Designing a minibinder against a TfoX N-terminal domain-containing protein

The target, a TfoX N-terminal domain-containing protein from Alphaproteobacteria: MPVTPEYRAFVEDLVEPLGHVTTRRMFGGLGVFYRGLMFALIVNDVLHFKVDDENRPDFEVQGMEPFSYIRKGKKRGLNSYWTVPVDVLDDEDEFLIWSRKAADVALRADAVKPKRRSRSP

The starting binder, 94 residues long: GPYEISEAALQRLLAGFGVRTADSLLYEYVKAFGDDLEPESKRLLAEFERAFERYRDAYYNGESEATVRRLKREAARAYYRADMSIAEELKRDQ

Predicted structure:
Amino acid sequence: MPVTPEYRAFVEDLVEPLGHVTTRRMFGGLGVFYRGLMFALIVNDVLHFKVDDENRPDFEVQGMEPFSYIRKGKKRGLNSYWTVPVDVLDDEDEFLIWSRKAADVALRADAVKPKRRSRSP
Amino acid sequence: GPYEISEAALQRLLAGFGVRTADSLLYEYVKAFGDDLEPESKRLLAEFERAFERYRDAYYNGESEATVRRLKREAARAYYRADMSIAEELKRDQ
């Protein structure tokens, strides 16, 4: 699930205005993190944003679907990660709006996650 | 094991590898696969979870800088092994 250097650079430029963004290899692709929380995934040069009930309608209206892959002959999905529409990738202002919503999804998910012993204020 | 990381690659991996990022990585892998991994990948992911927990506990308990740094490196190595094993498993499945 490789990510080309050109596509990585393209996405890094688009997410820069969000601030506090880092990238890290995972799943053979690239995970994109806001303040240490994953909010996007790049596999095969396709960007996916994290989705919950708050932003899911944005994706559904555009006909987007969750990321899926084949495992042991069966289709599996990462129901939390959905393809970002090309029209959003082409509009820096819209991209920032969509990326902030995805970062908020990651923050909400972190807030309700079972504690693994945290003392962070 | 078969997924030994070079020191240069480890140093790159350690950049930004804090407790919050490691917790997020573990969470995402568990959510994506649960128990639906082959025995080797499942074992390596469990090793990463245990290494992360030791690192996190040392960090929040205020253990020495040397101890926290050592456990952080151990967690990063365990993550690398799990990531590589799972990536190979996915490649075999297509």

The site combines nonpolar and aromatic target residues, including M26, F27, F33, L37, M38 and Y69, with basic ones such as R24, K50 and R71. The binder lays its second helix across this surface, with further contacts mainly from its loops and fourth helix. All structures and outcomes here are computational predictions, not experimental measurements. Each variant is made from the best design so far, called the current lead.

Does E65P strengthen or weaken the complex with the target? It is predicted to do neither, and the starting design remains the lead. Position 65, in the binder's fourth helix, makes no lasting contact with the target as either glutamate or proline.

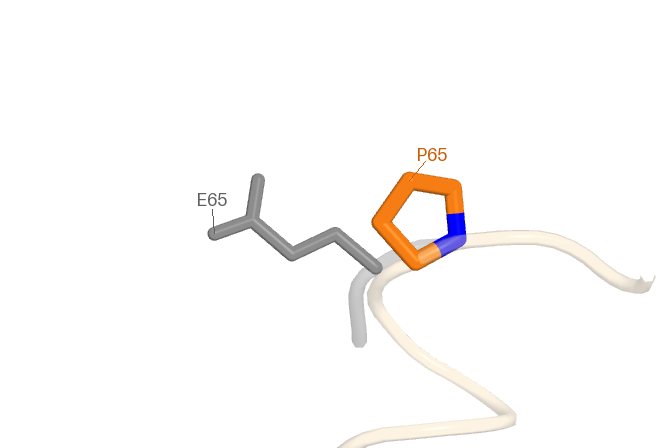
E65P, with the old side chain in gray and the new in orange; target residues, blue in the close-ups, are too distant to appear here. In every panel, a dashed line is a polar contact in that particular model; the discussion ignores those that don't recur across predictions.

Were the binder to carry L25M, how would it fare against the current lead? It is predicted to fare better, and becomes the lead. Both side chains sit in the second helix against target R24, M26 and F33. Since the partners are unchanged, the flexible, unbranched methionine may simply fit among them more comfortably.

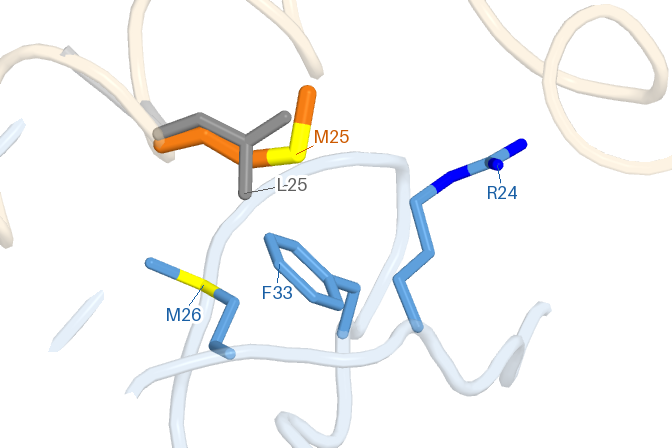
L25M beside target R24, M26 and F33.

Does G16E/S24K/K31E/N61Y favor or disfavor binding? It strongly disfavors predicted binding and is dropped. Binder S24 rested on target L37 and hydrogen-bonded to the backbone of target M38, whereas lysine only grazes target G36. The binder shifts, losing its backbone hydrogen bonds to target R24. Binder E31 gains a salt bridge to target K50 and binder Y61 meets target R119, but these do not compensate. No single substitution can be blamed.

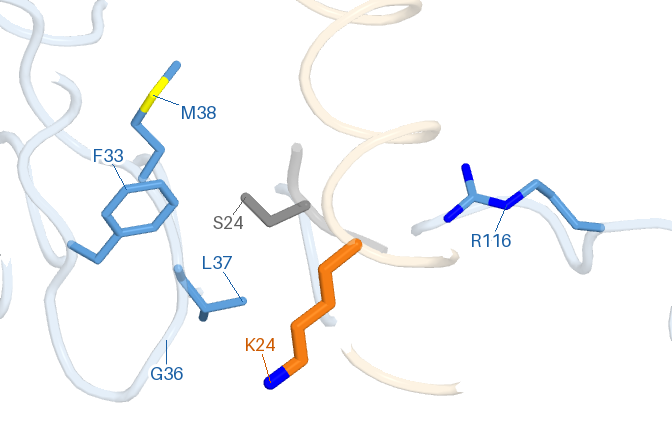
S24K with target F33, G36, L37, M38 and R116.

Does Y29Q strengthen or weaken the complex? It weakens the modelled complex, so tyrosine stays. In the second helix, Y29 lies against target M26 and F27 and hydrogen-bonds to the latter's backbone. Glutamine keeps only the packing against F27, suggesting that this nonpolar patch prefers a broad ring to a polar amide.

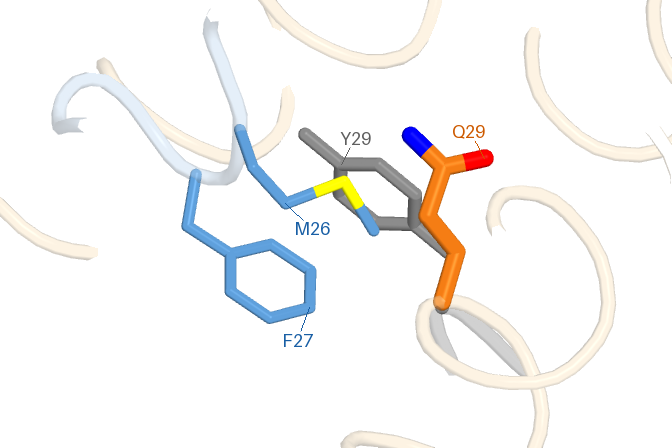
Y29Q beside target M26 and F27.

How would a binder carrying L37Q fare against the current lead? It is predicted to do worse and is set aside. Binder position 37 lies in a loop and only brushes target R71 with either side chain, so the interface contacts do not explain the loss.

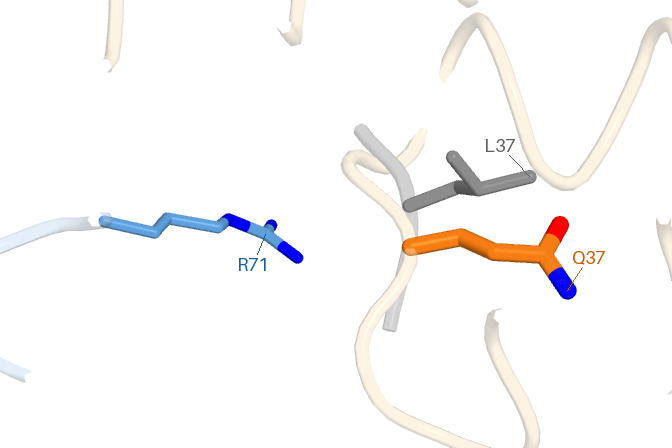
Binder L37Q near target R71.

Is binding favored or disfavored by R12D/R20D/E28G/D83S? It is predicted to be strongly disfavored, and the lead stands. No reliable bound arrangement emerges. Binder R12 had no lasting target contact, but R20, E28 and D83 formed salt bridges with target D110, K50 and R25, respectively. Aspartate at 20 would face a like charge, and glycine at 28 removes a side chain while possibly loosening the helix. Any of these changes could contribute.

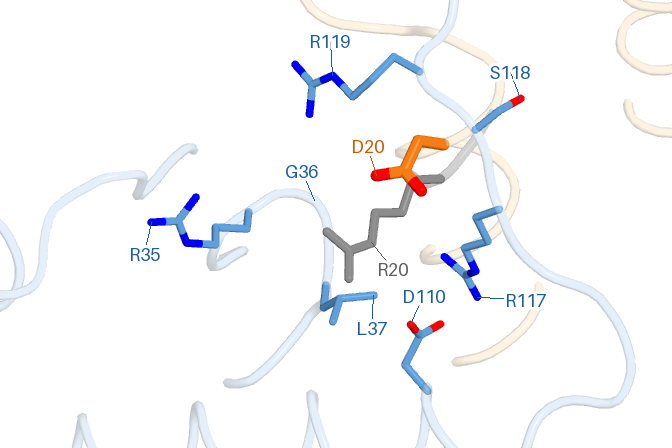
R20D with nearby target residues, including R35, L37 and D110.

Does S24Y make the complex stronger or weaker? Much weaker, by prediction, so serine is retained. Tyrosine presses against target L37 and M38 but gives up serine's hydrogen bond to the M38 backbone. Along the same helix, binder R20 loses its bond to the target R35 backbone, and binder E28 loses packing against target F27 and M38. The ring probably needs more room than this close approach allows.

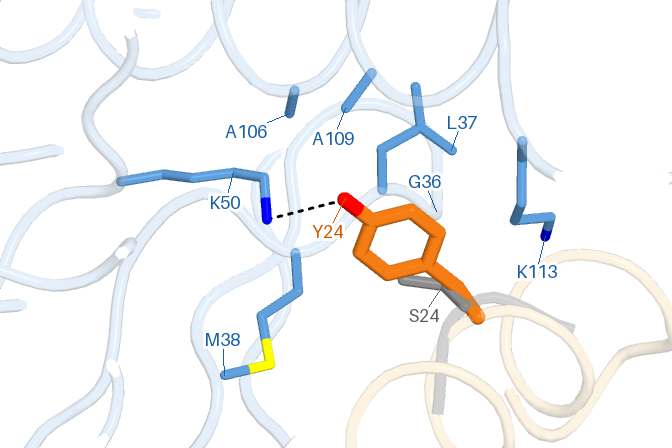
S24Y among target residues including G36, L37, M38 and K50.

Were the binder to carry A32M, how would it compare with the current lead? It is expected to bind better, and takes over as lead. From the second helix, alanine touches target F27 and L78. Methionine keeps both and also reaches target F67 and Y69. Its longer nonpolar chain appears to fill an aromatic pocket that alanine leaves partly empty.

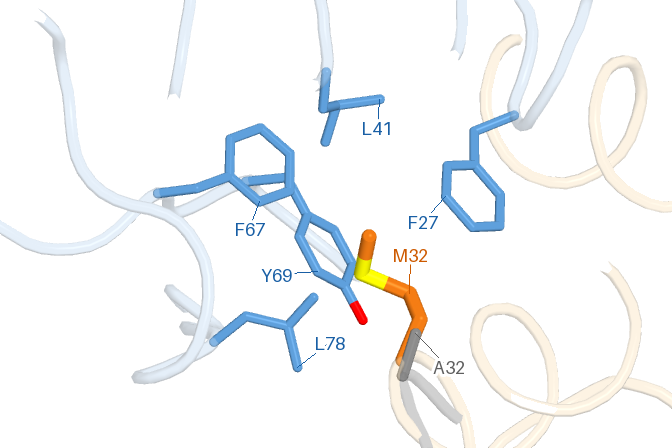
A32M with target F27, L41, F67, Y69 and L78.

Does Q11E/K31A/D35N/A75T favor or disfavor binding? It favors predicted binding, and all four substitutions pass into the lead. Binder positions 11, 35 and 75 have no persistent target contact before or after. Binder K31 skimmed target L78 and S80, and alanine skims only L78. Elsewhere, binder F17 settles against target R24, while binder Y29 loses its hydrogen bond to target F27. These contacts offer no clear explanation, and the credit belongs to the set.

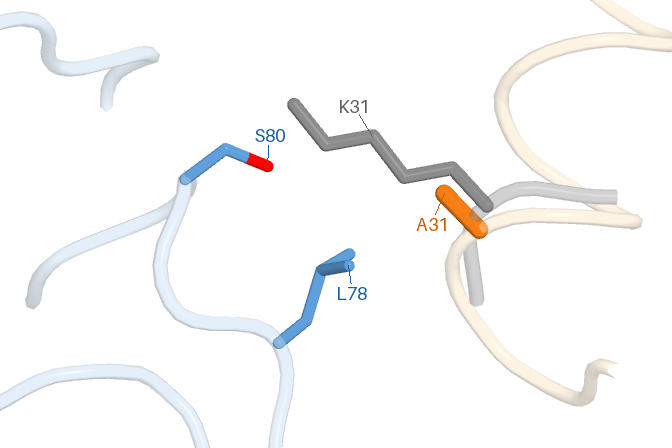
K31A near target L78 and S80.

Does L37E strengthen or weaken the complex? It is predicted to weaken it and is not kept. Leucine in this binder loop lightly touches target R71. Glutamate might seem a natural partner for arginine, yet it forms no salt bridge or other lasting target contact. A nearby opposite charge does not guarantee a pairing.

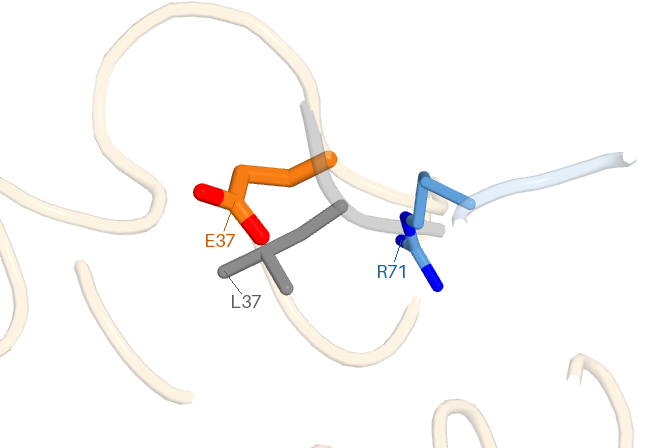
Binder L37E near target R71.

With L13D, how would the binder fare against the current lead? It is predicted to be on par, so the lead is unchanged. This first-helix position hydrogen-bonds to target R24 through its backbone with either residue. Aspartate adds a salt bridge to target R25, whose benefit may be offset by the cost of drawing charged groups out of water.

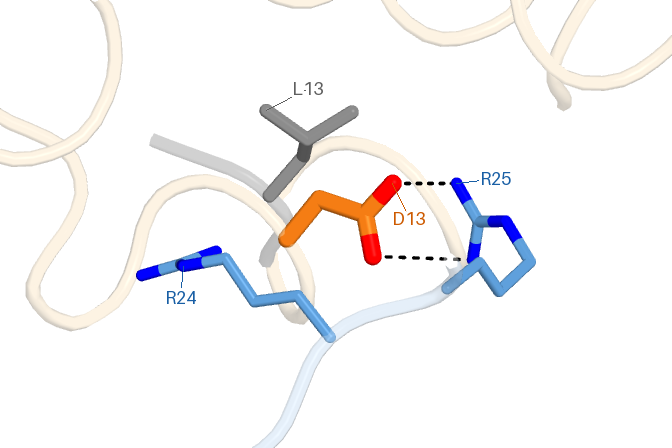
L13D beside target R24 and R25.

Is L37V favorable or unfavorable for binding? It is computed to be highly unfavorable, and leucine stays. Valine makes the same glancing contact with target R71, which cannot account for so large a drop. Since glutamine and glutamate also do worse, leucine's particular shape may support the binder's own loop in a way that nonpolar character alone cannot.

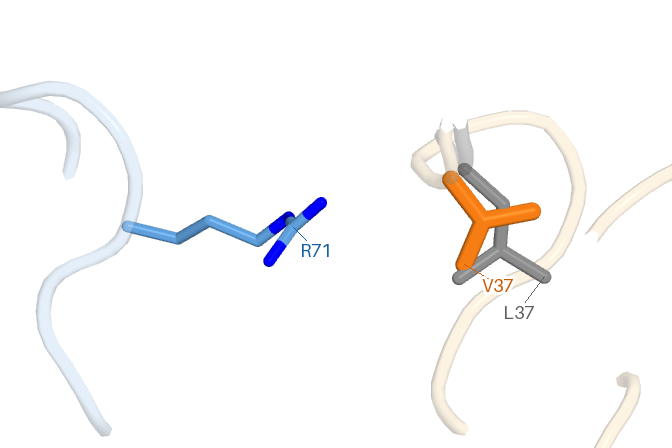
Binder L37V near target R71.

Does M25W strengthen or weaken the complex? It weakens the predicted complex, so methionine remains. Tryptophan still meets target M26 and F33, but trades target R24 for F27 and M38. The binder moves, and its L13 and A15 lose their backbone hydrogen bonds to target R24. With methionine ahead of both leucine and tryptophan, this spot seems to suit a flexible chain of moderate size.

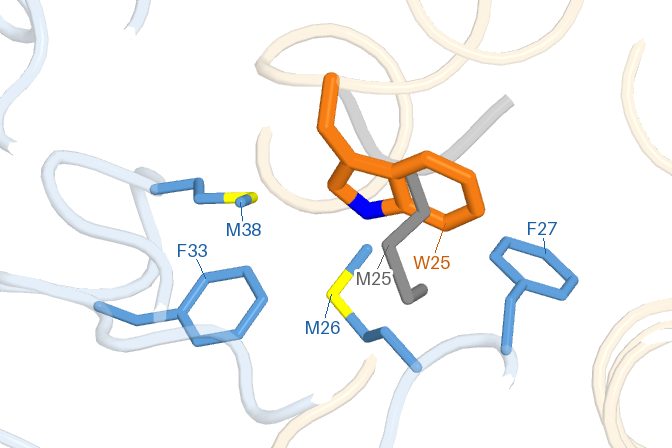
M25W with target M26, F27, F33 and M38, the old binder overlaid on the new pose.

Were the binder to carry E28Q/Y59R/D83A/Q94I, how would it fare? It is predicted to fall far below the current lead and is discarded. The variant cannot be placed on the target with confidence. Binder positions 59 and 94 had little or no target contact, whereas E28 and D83 paired with target K50 and R25. Removing those negative charges is a plausible cause, though neither change is tested alone.

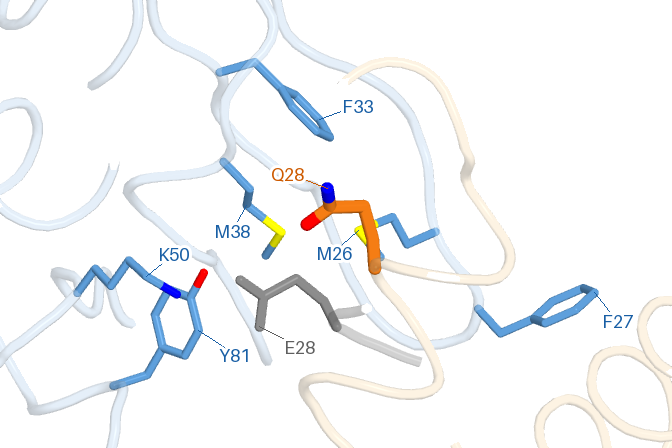
E28Q among target residues including M38, K50 and Y81.

Does Y27V/E28D/A31M/Y79R favor or disfavor binding? It heavily disfavors modelled binding, and the lead holds. How this variant would sit on the target is uncertain. Aspartate keeps the charge of binder E28 but may be too short to reach target K50 and Y81. Binder Y79 hydrogen-bonded to the backbone of target R25, where arginine would bring a like charge. Binder Y27 and A31 made only faint contacts, but the four effects cannot be separated.

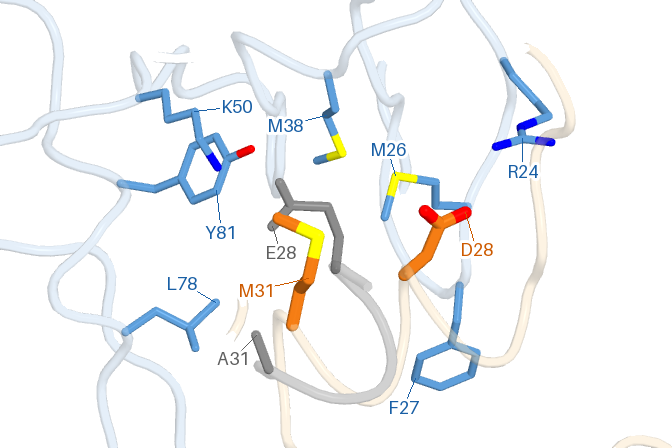
E28D and A31M with target residues including M38, K50, L78 and Y81.

Is the complex strengthened or weakened by L90D? It is predicted to be weakened, and the substitution is dropped. Leucine in the binder's fourth helix rests against target F27, while aspartate instead forms a salt bridge with target R71. In the lead, that arginine already pairs with binder D36, E89 and D93, so another acid probably adds less than the lost nonpolar contact provided.

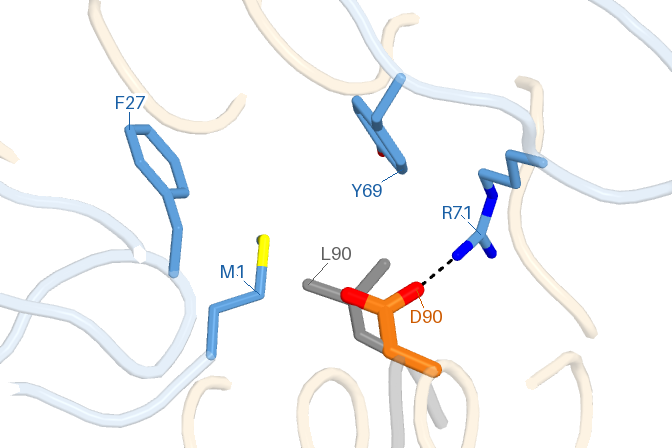
L90D with target M1, F27, Y69 and R71.

How would F17W/D23E/S24V/D36S fare against the current lead? Far worse, in the prediction, so it is not adopted. Tryptophan at 17 has only slight contact with target R24, and glutamate at 23 loses the salt bridge to target K113. Valine at 24 touches target F33 and L37 but lacks the hydroxyl to bond with target M38. Serine at 36 gains a hydrogen bond to target Y69 while forfeiting salt bridges to target R71 and R76. Several losses may add up.

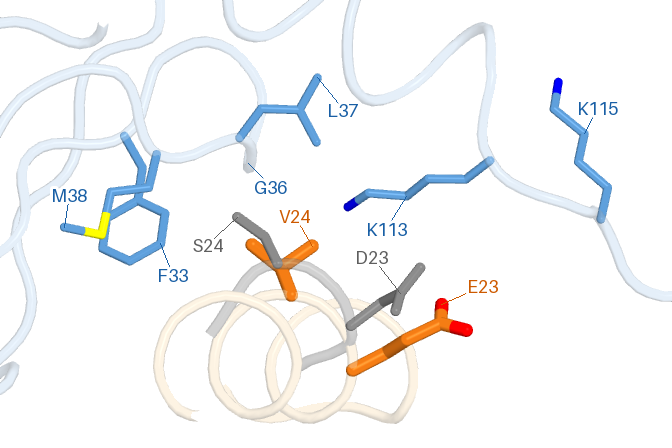
S24V and D23E with target residues including F33, L37, M38 and K113.

Does M32Y favor or disfavor binding? It is expected to disfavor it, and methionine is kept. Both residues contact target F27, F67, Y69 and L78, so the partners alone do not explain the difference. A rigid ring with a polar hydroxyl may adapt to this pocket less well than methionine.

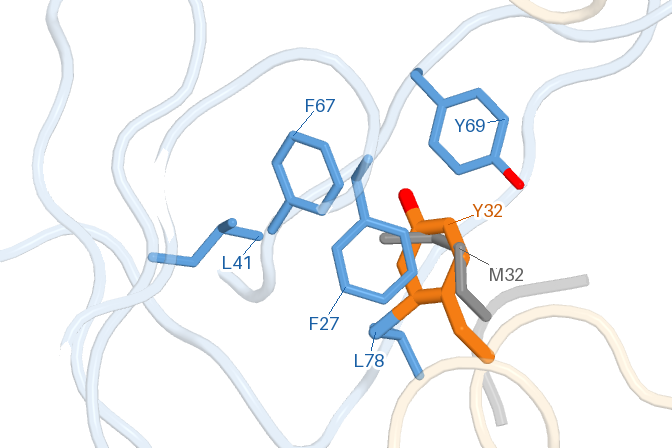
M32Y with target F27, L41, F67, Y69 and L78.

Does D23E alone strengthen or weaken the complex? Neither, by prediction, and the lead keeps aspartate. In the second helix, glutamate remains near the like charge of target D110 and loses the salt bridge to target K113. That bridge therefore seems to contribute little.

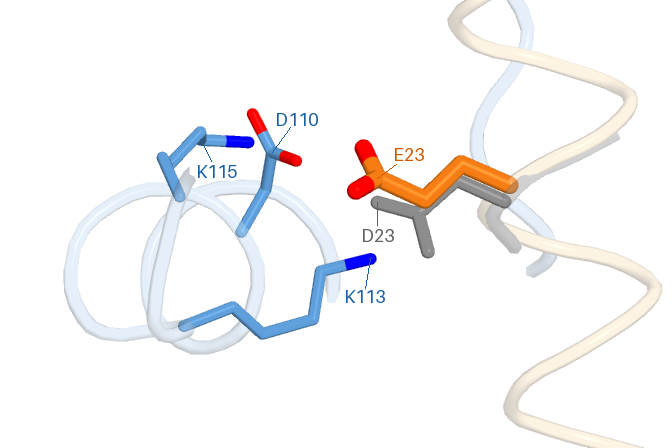
D23E near target D110, K113 and K115.

The best design overall carries Q11E/L25M/K31A/A32M/D35N/A75T. It is predicted to bind far better than the starting design, and its interface is modelled with confidence.

Its sequence: GPYEISEAALERLLAGFGVRTADSMLYEYVAMFGNDLEPESKRLLAEFERAFERYRDAYYNGESEATVRRLKRETARAYYRADMSIAEELKRDQ

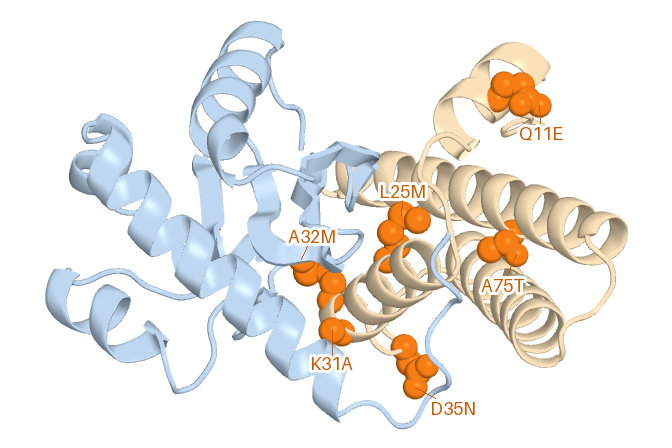
The final complex, with the target in pale blue, the binder in pale orange and side chains that differ from the start as orange spheres.

The predictions favor a binder whose second helix fits closely against the target's nonpolar surface. Methionine is the best residue tried at binder position 25, against target R24, M26 and F33, and at 32, among target F27, F67, Y69 and L78. Binder Y29, F33 and L90 add aromatic and nonpolar cover for target F27. Binder position 24 suits a small serine that can hydrogen-bond to the backbone of target M38.

Around this core, the favored design keeps backbone hydrogen bonds to target R24 and matches charges: binder R20 with target D110, E28 with target K50, D83 with target R25, and D36 with target R71 and R76. Support for these pairs comes only from combined substitutions, as does the benefit of Q11E/K31A/D35N/A75T. The predictions argue against bulky rings at binder positions 24, 25 and 32, against trading the packing at 29 or 90 for a polar or charged group, and against replacing the binder's loop residue L37, even though it scarcely meets the target.